Engineer: The target is an Orn/Lys/Arg decarboxylase C-terminal domain-containing protein, with this sequence: MFSPSGVLERRLQSGTYNLPDIPPIRMNPRDAFLAATESVRFKDSAGRICAEVITPYPPGIPVISPGEEITPAVVAYLDLEKKAGVRMQGPYDSELRTIRVVK

The starting minibinder is: SRAARLRRLRRGSRRERRRRRRTFREVVRERPEVHPLSPFQFFAFEALLDGDDDDEDEEEYIEALEEAGESVDLVLDDLEAALAQ

Predicted starting complex, target first:
């Protein structure tokens, strides 16, 4: 049994990560949360309005939330993170093969 | 009543945002250390508190939060306690 916790703790304690810019809001967040939604393939999601709060650990901060447009930068970031085995809280599909978006 | 609680919390939240030039999420990104709410709770209750007192969708939104597993009254208790500090 082993843990690279020292590396992880340094990243968390720094409070600085190479996160994508916060995506633009296209829809009121409450409306997006209440709206009819559908699942789309994650790789095809750019341009859609997100319907989930997606939070990778590290750093434990949402990368995208309901009502925000899924940008190519967010797709690239989250794709890289999921391939690296980073844990994500929030997506209905925990492996993020699909993502919920507003219809 | 919950409506009165939300009105008090909304007044406090608006004052704090007016003092800052940046959005709440930008502030959290700069200080990712421990905070009292989960990431979903931050989103959900920021969205709730940004609304007006007479929003027609408020009760529907609260019901949806409860169905998603949030105890809205318990989170409001935590927020009120934090504002009392």
């Amino acid at each position: 049994m082993f843990s690279p916790s020292g590396v992880l703790e340094r990243r968390l304690q720094s409070g600085t990560y190479n996160l994508p810019d916060i995506p633009p809001i296209r829809m009121n967040p409450r409306d997006a949360f209440l709206a009819a939604t559908e699942s789309v393939r994650f790789k095809d999601s750019a341009g859609r309005i997100c319907a989930e709060v997606i939070t990778p650990y590290p750093p434990g901060i949402p990368v995208i939330s309901p009502g925000e447009e899924i940008t190519p930068a967010v797709v690239a970031y989250l794709d890289l993170e999921k391939k690296a085995g980073v844990r994500m809280q929030g997506p209905y599909d925990s492996e993020l093969r699909t993502i919920r978006v507003v219809k | 009543s919950r409506a009165a609680r939300l009105r008090r919390l909304r007044r406090g939240s608006r004052r704090e945002r007016r003092r800052r030039r940046r959005t709440f999420r930008e502030v959290v990104r700069e200080r990712p250390e421990v905070h009292p709410l989960s990431p979903f709770q931050f989103f959900a209750f920021e969205a709730l508190l940004d609304g007006d007192d007479d929003d027609e969708d408020e009760e529907e939104y609260i019901e949806a939060l409860e169905e998603a597993g949030e105890s809205v009254d318990l989170v409001l208790d935590d927020l009120e306690a934090a504002l009392a500090q």

Analyst: All structures here, and all gains, losses and ties in binding, are computed rather than measured.

Engineer: Does binding get worse or better with E26Q, in the binder's second helix?

Analyst: Much better, the prediction says, so this mutant becomes the reference. E26 rests against target I22, whereas the similarly sized but uncharged glutamine only grazes it. The binder also shifts: its R18 and R21 reach target I25, and R21 hydrogen-bonds to the backbone of target M27. Binder R10 leaves the like-charged target R30, while binder P39 and F40 lose target P62 and F33, respectively. The gain probably comes from this reseating more than from the glutamine's own contact.

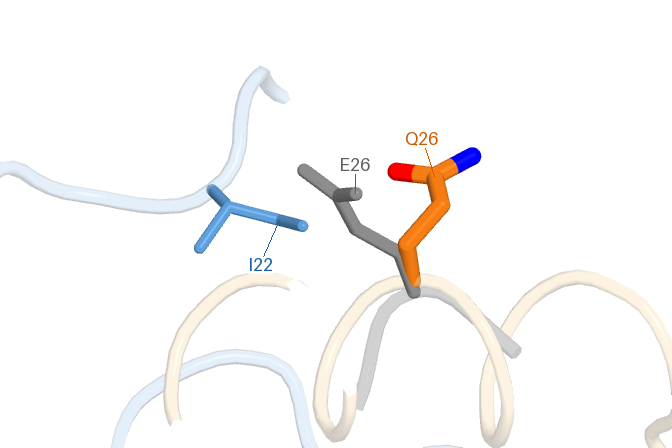
E26Q beside target I22, with the old side chain gray, the new one orange and target residues blue. Dashes in these pictures mark polar contacts in a single prediction; the discussion ignores those that don't recur across predictions.

Engineer: Does the F42H mutant, altered in the third helix, hold the target more tightly?

Analyst: Seemingly not; its predicted grip stays similar, and the reference stands. The phenylalanine lies against target V53, P62 and S65. The smaller, more polar histidine keeps only P62, which may be enough here.

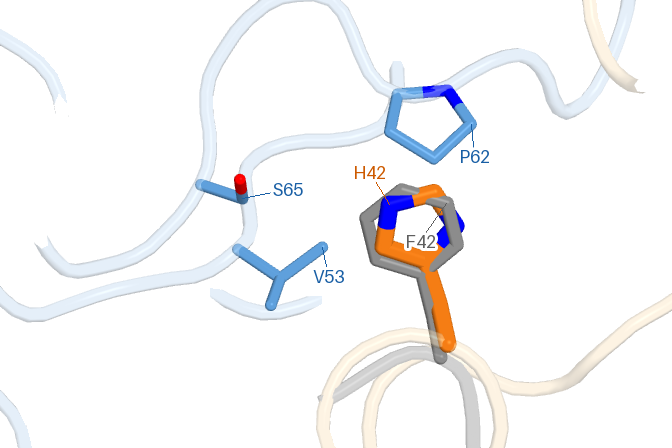
F42H with target V53, P62 and S65.

Engineer: Does V34A, in the loop between those helices, impair binding?

Analyst: No; predicted binding is left about as it is. Neither valine nor alanine makes steady contact with the target, so trimming this side chain presumably costs little. The reference keeps its valine.

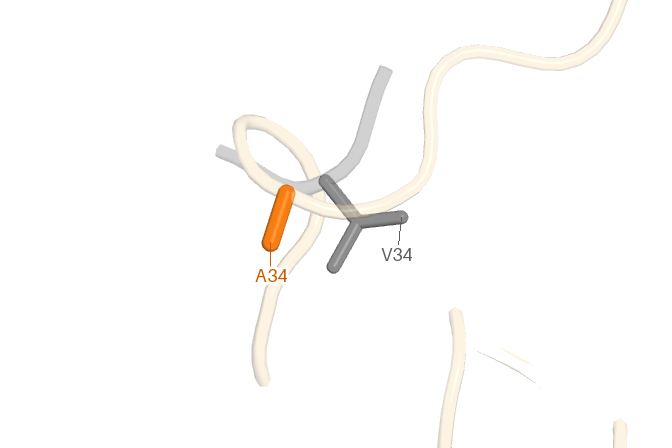
V34A, with no target residue close enough to show.

Engineer: Is binding worse or better with E30Q and H35S together?

Analyst: Better, according to the prediction, and both replacements join E26Q in the reference. One removes a charge from the second helix, and the other puts a small polar residue in the following loop. Neither position steadily touches the target before or after, so contacts don't explain the gain, and neither replacement can claim it alone.

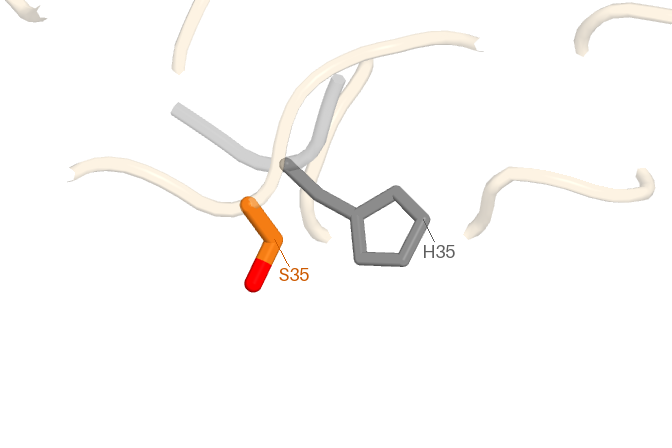
H35S, with no target residue near enough to be drawn.

Engineer: Does pairing R20G with F42H tighten the hold?

Analyst: Seemingly not; the modelled grip loosens sharply. Binder position 20 has no steady target contact either way, but H42 loses the phenylalanine's contact with target P62. The binder shifts, its Y61 meeting target R30 while its R18 and R21 leave target I25 and its R18 stops bonding to target N28. Glycine may destabilize the second helix, though it isn't tested alone.

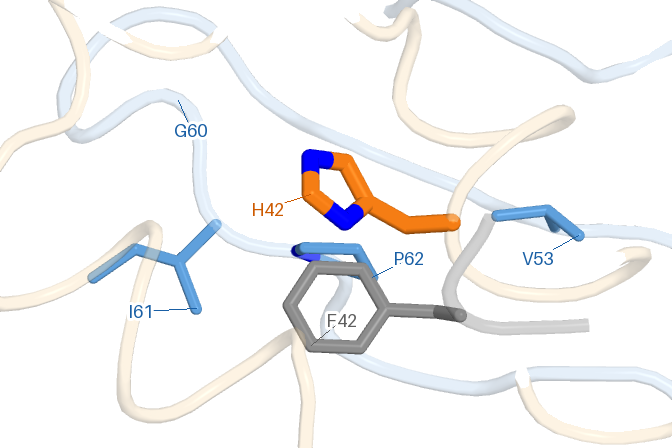
F42H with target V53, G60, I61 and P62.

Engineer: Does R21H, in the second helix, impair binding when combined with F42H?

Analyst: Yes, predicted binding is severely impaired, and the mutant has no reliable placement on the target. In the reference, R21 lies along target I25 and P29 and hydrogen-bonds to the backbone of target M27 and P66, while F42 covers target P62. Histidine lacks arginine's reach, but this pair cannot tell us which replacement matters more.

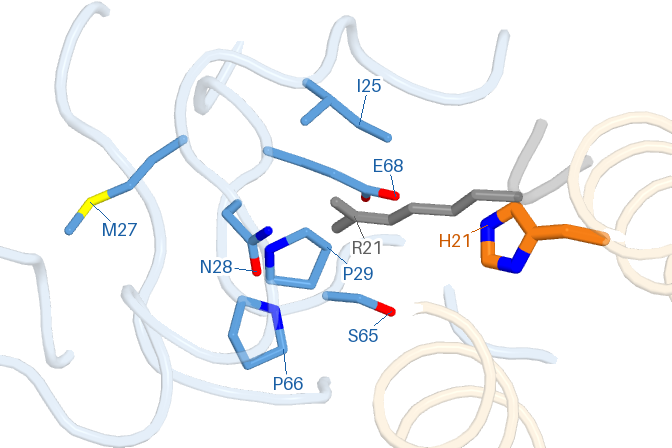
R21H among target I25, M27, P29 and P66.

Engineer: What about P32S, in the loop after the second helix: worse or better?

Analyst: Worse, most likely, going by the prediction. The proline ring sits against target P59, and serine has no steady contact. Losing that nonpolar fit, and perhaps the stiffness proline gives a loop, could account for it.

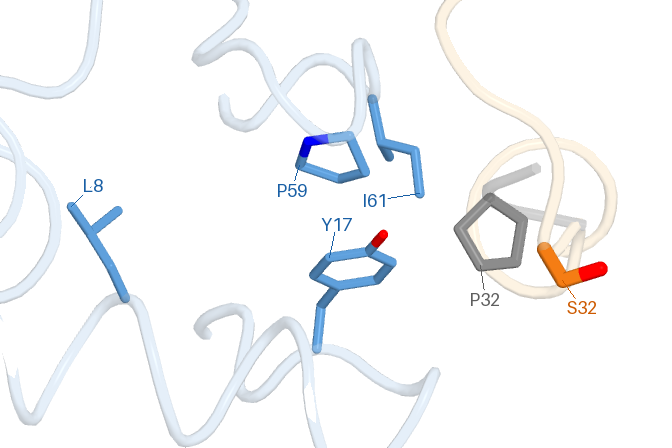
P32S near target Y17, P59 and I61.

Engineer: Does a mutant with F42H and E46I, both in the third helix, hold on more tightly?

Analyst: Seemingly not; its predicted grip is far weaker, and no dependable binding position emerges. In the reference, F42 meets target P62, while E46 touches target P29 and hydrogen-bonds to target S65, close to the like-charged target E68. Isoleucine's side chain cannot make that bond, so the pair may weaken neighboring supports at once.

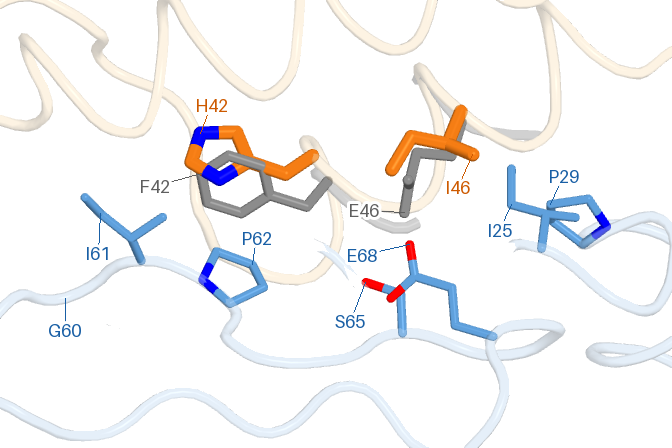
E46I and F42H with target P29, P62, S65 and E68.

Engineer: Does E46I by itself impair binding?

Analyst: Yes, the prediction shows a plain loss, though smaller than with F42H alongside. Isoleucine keeps the contact with target P29 and removes the like charge near target E68, but gives up the bond to target S65. That bond seems worth more than relief from repulsion. The comparison also suggests that binder F42 matters when another support is weakened.

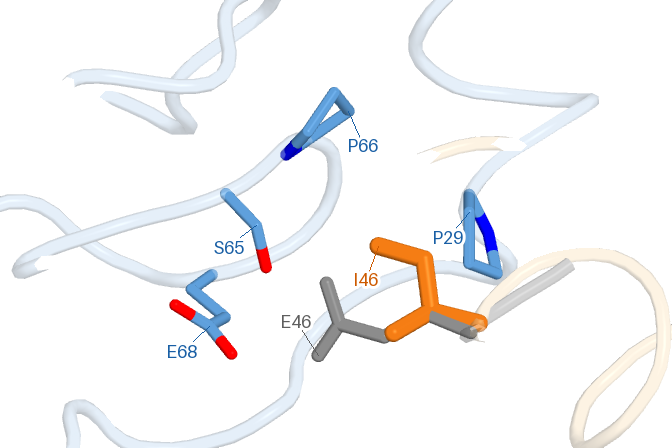
E46I with target P29, S65, P66 and E68.

Engineer: Does binding get worse or better with R21H plus E70P, in the fifth helix?

Analyst: Most likely neither; the prediction is about level, so the reference stays. H21 still touches target I25 and P29 but lacks arginine's bonds to the target backbone. Binder position 70 has no steady contact either way, and binder Y61 gains one with target R30. Those bonds therefore look dispensable in this mutant, and R21H's earlier collapse may depend on its pairing with F42H.

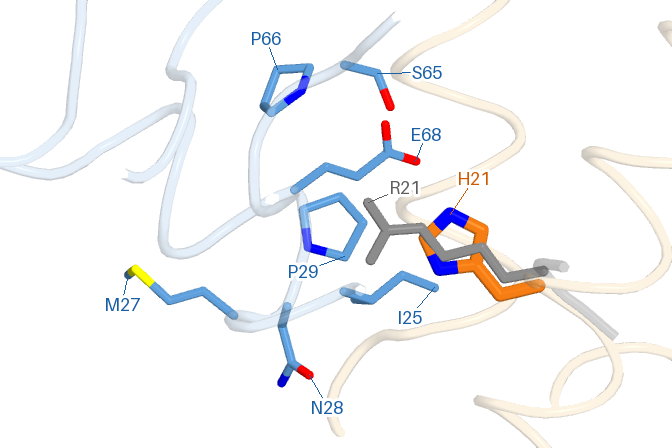
R21H alongside target I25, M27, P29 and P66.

Engineer: Do P32V and D50E, the latter in the loop after the third helix, give a tighter hold?

Analyst: Seemingly not; the computed grip loosens. Valine gives up proline's contact with target P59 and merely brushes target G15. The longer glutamate keeps aspartate's contact with target P29 and adds target N28. The loss of P59 echoes P32S, but either replacement could contribute.

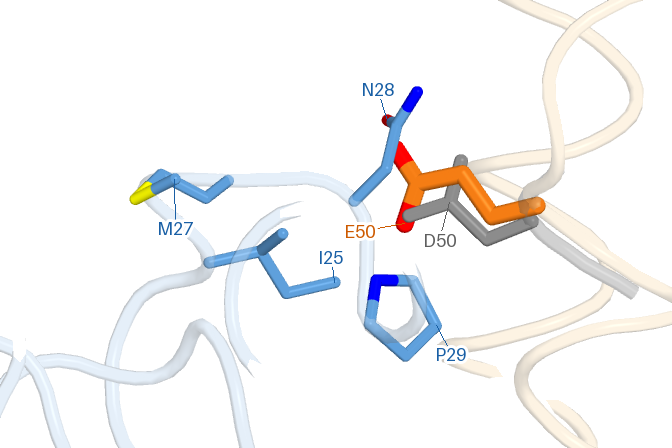
D50E with target I25, M27, N28 and P29.

Engineer: Does combining E33R and E46D impair binding?

Analyst: Yes, and heavily in the prediction. Reversing the charge at loop position 33 removes only a faint contact with target L8. D46 still touches target P29, bonds to target S65 and sits near target E68, while binder R21 loses its bond to the backbone of target M27. The shorter acid might draw the binder out of alignment, but these modest changes don't fully explain the drop or single out a replacement.

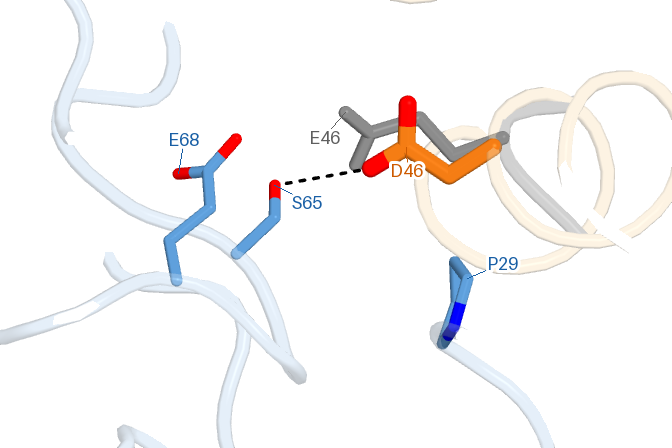
E46D with target P29, S65 and E68.

Engineer: Is R29E, in the second helix, worse or better for binding?

Analyst: Far worse, by prediction, with no trustworthy arrangement of the complex. Arginine lays its long chain against target L19 and I22 and donates a hydrogen bond to the backbone of target P20. Glutamate is shorter, negative and unable to donate that bond, so this replacement probably removes an anchor.

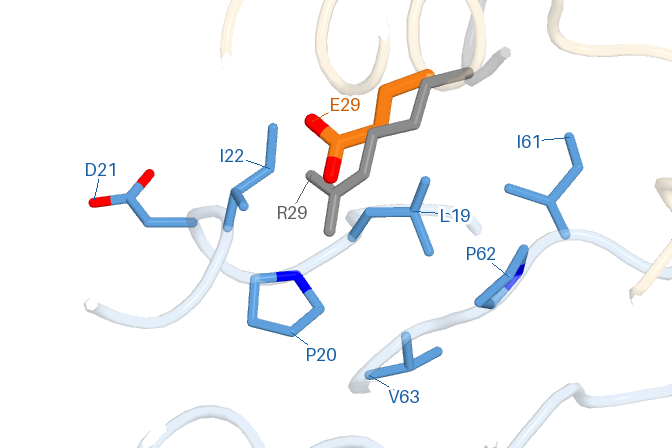
R29E, overlaid on the reference's pose, with target L19, P20, D21 and I22.

Engineer: Does the mutant carrying R14W, in the second helix, and E33D hold on more tightly?

Analyst: Seemingly not; its predicted hold weakens. R14 just skims target N28 and E33 just skims target L8, and neither new residue makes steady contact. Binder P32 gains target Y17, but binder R18 loses its hydrogen bond to target N28. That lost bond may matter, though I can't assign it to either replacement.

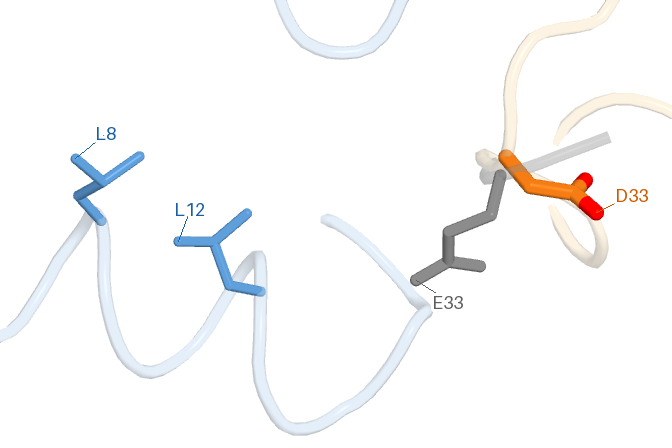
E33D near target L8 and L12.

Engineer: Does R22D, also in the second helix, impair binding together with P32Y?

Analyst: Yes, modelled binding is impaired. R22 lightly touches target I22, P23 and I25, and aspartate only I25. The bulky tyrosine loses target P59 and hardly reaches target I61. Binder S35 gains a backbone-to-backbone bond with target G60, while binder R21 loses its bond to target M27. Losing P59 is again a plausible cause, though the charge reversal may contribute.

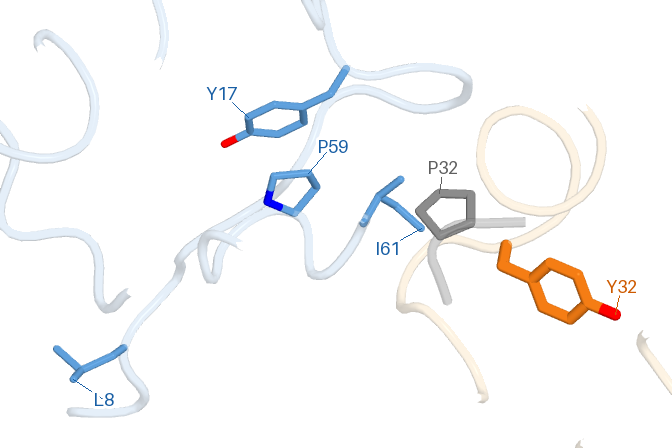
P32Y with target L8, Y17, P59 and I61.

Engineer: Do D50E and D52T, in the same loop, make binding worse or better?

Analyst: Worse, the prediction suggests. E50 again adds target N28 to its contact with target P29. D52 hydrogen-bonds to target N28 near the like-charged target D31, whereas threonine has no steady contact. As with E46I, shedding a repulsion may not repay a lost bond, but neither replacement is tested separately.

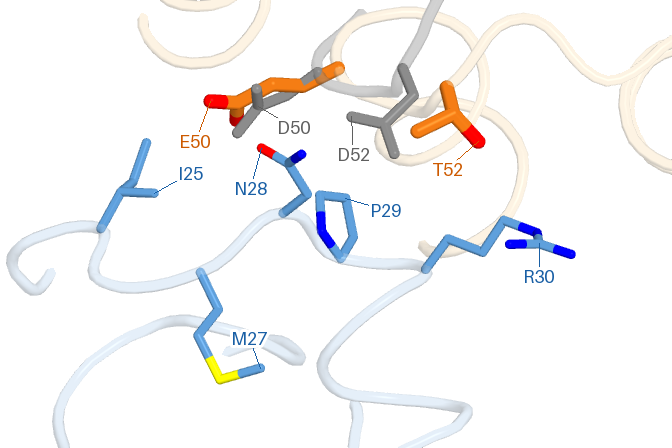
D50E and D52T with target N28, P29 and R30.

Engineer: Does P39R, in the third helix, strengthen the grip?

Analyst: Seemingly not; the predicted grip loosens greatly. Proline nestles against target V53, Q89 and G90. Arginine keeps V53 and reaches target T55 but loses Q89 and G90, and binder D52 moves away from target N28 and D31, breaking its hydrogen bond. A long, charged side chain probably fits this spot poorly and disturbs the binder's seating.

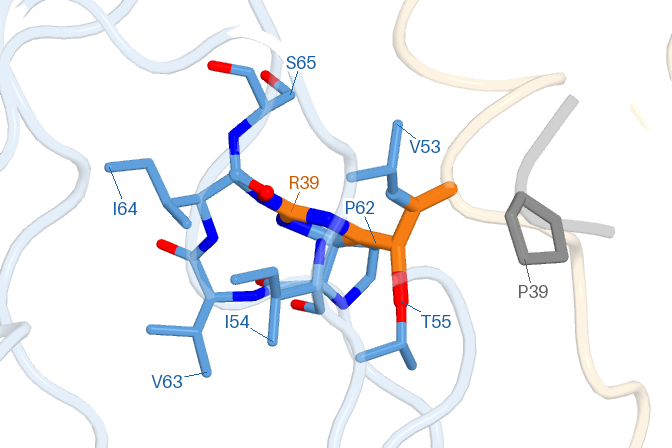
P39R with target V53, T55, P62 and S65.

Engineer: Which design comes out best overall?

Analyst: The one carrying E26Q, E30Q and H35S, predicted to bind far better than the start, with a confidently modelled interface. Its sequence is: SRAARLRRLRRGSRRERRRRRRTFRQVVRQRPEVSPLSPFQFFAFEALLDGDDDDEDEEEYIEALEEAGESVDLVLDDLEAALAQ

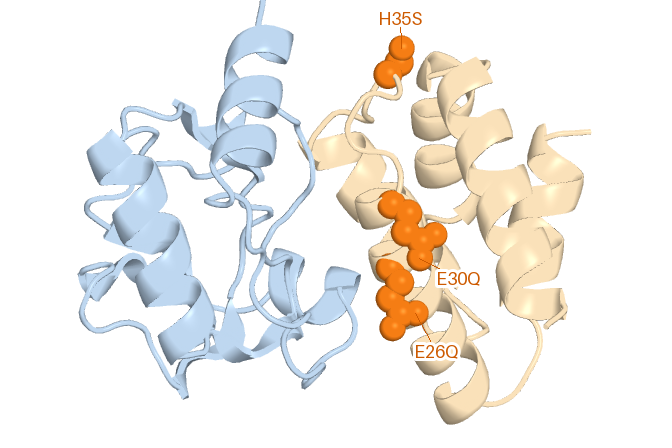
The final complex, with the target pale blue, the binder pale orange and side chains that differ from the start as orange spheres.

Engineer: What does this target want from a binder?

Analyst: The predictions favor arginines along the second helix, combining nonpolar contact with hydrogen bonding. Binder R29 is the best supported, at target L19, P20 and I22. Binder R18 and R21 cover target I25, although histidine at 21 is tolerated in one pairing. Binder R25 bonds to the backbone of target P62 and V63 and forms a salt bridge with target E68, but is never varied. At binder position 26, glutamine is favored over glutamate.

They also favor compact prolines at binder positions 32 and 39, against target P59 and V53 respectively, and an aromatic F42 over target P62. Binder F43, against target P29, R30 and F33, and the salt bridge from binder D57 to target R30 contribute contacts but go untested. Binder E46 and D52 seem worth keeping for their bonds to target S65 and N28, despite nearby like charges.

The predictions disfavor an acid at binder position 29, arginine at 39, and trading a hydrogen bond merely to remove repulsion. They also caution against trusting a replacement that looks neutral alone, since every pairing with F42H fares far worse.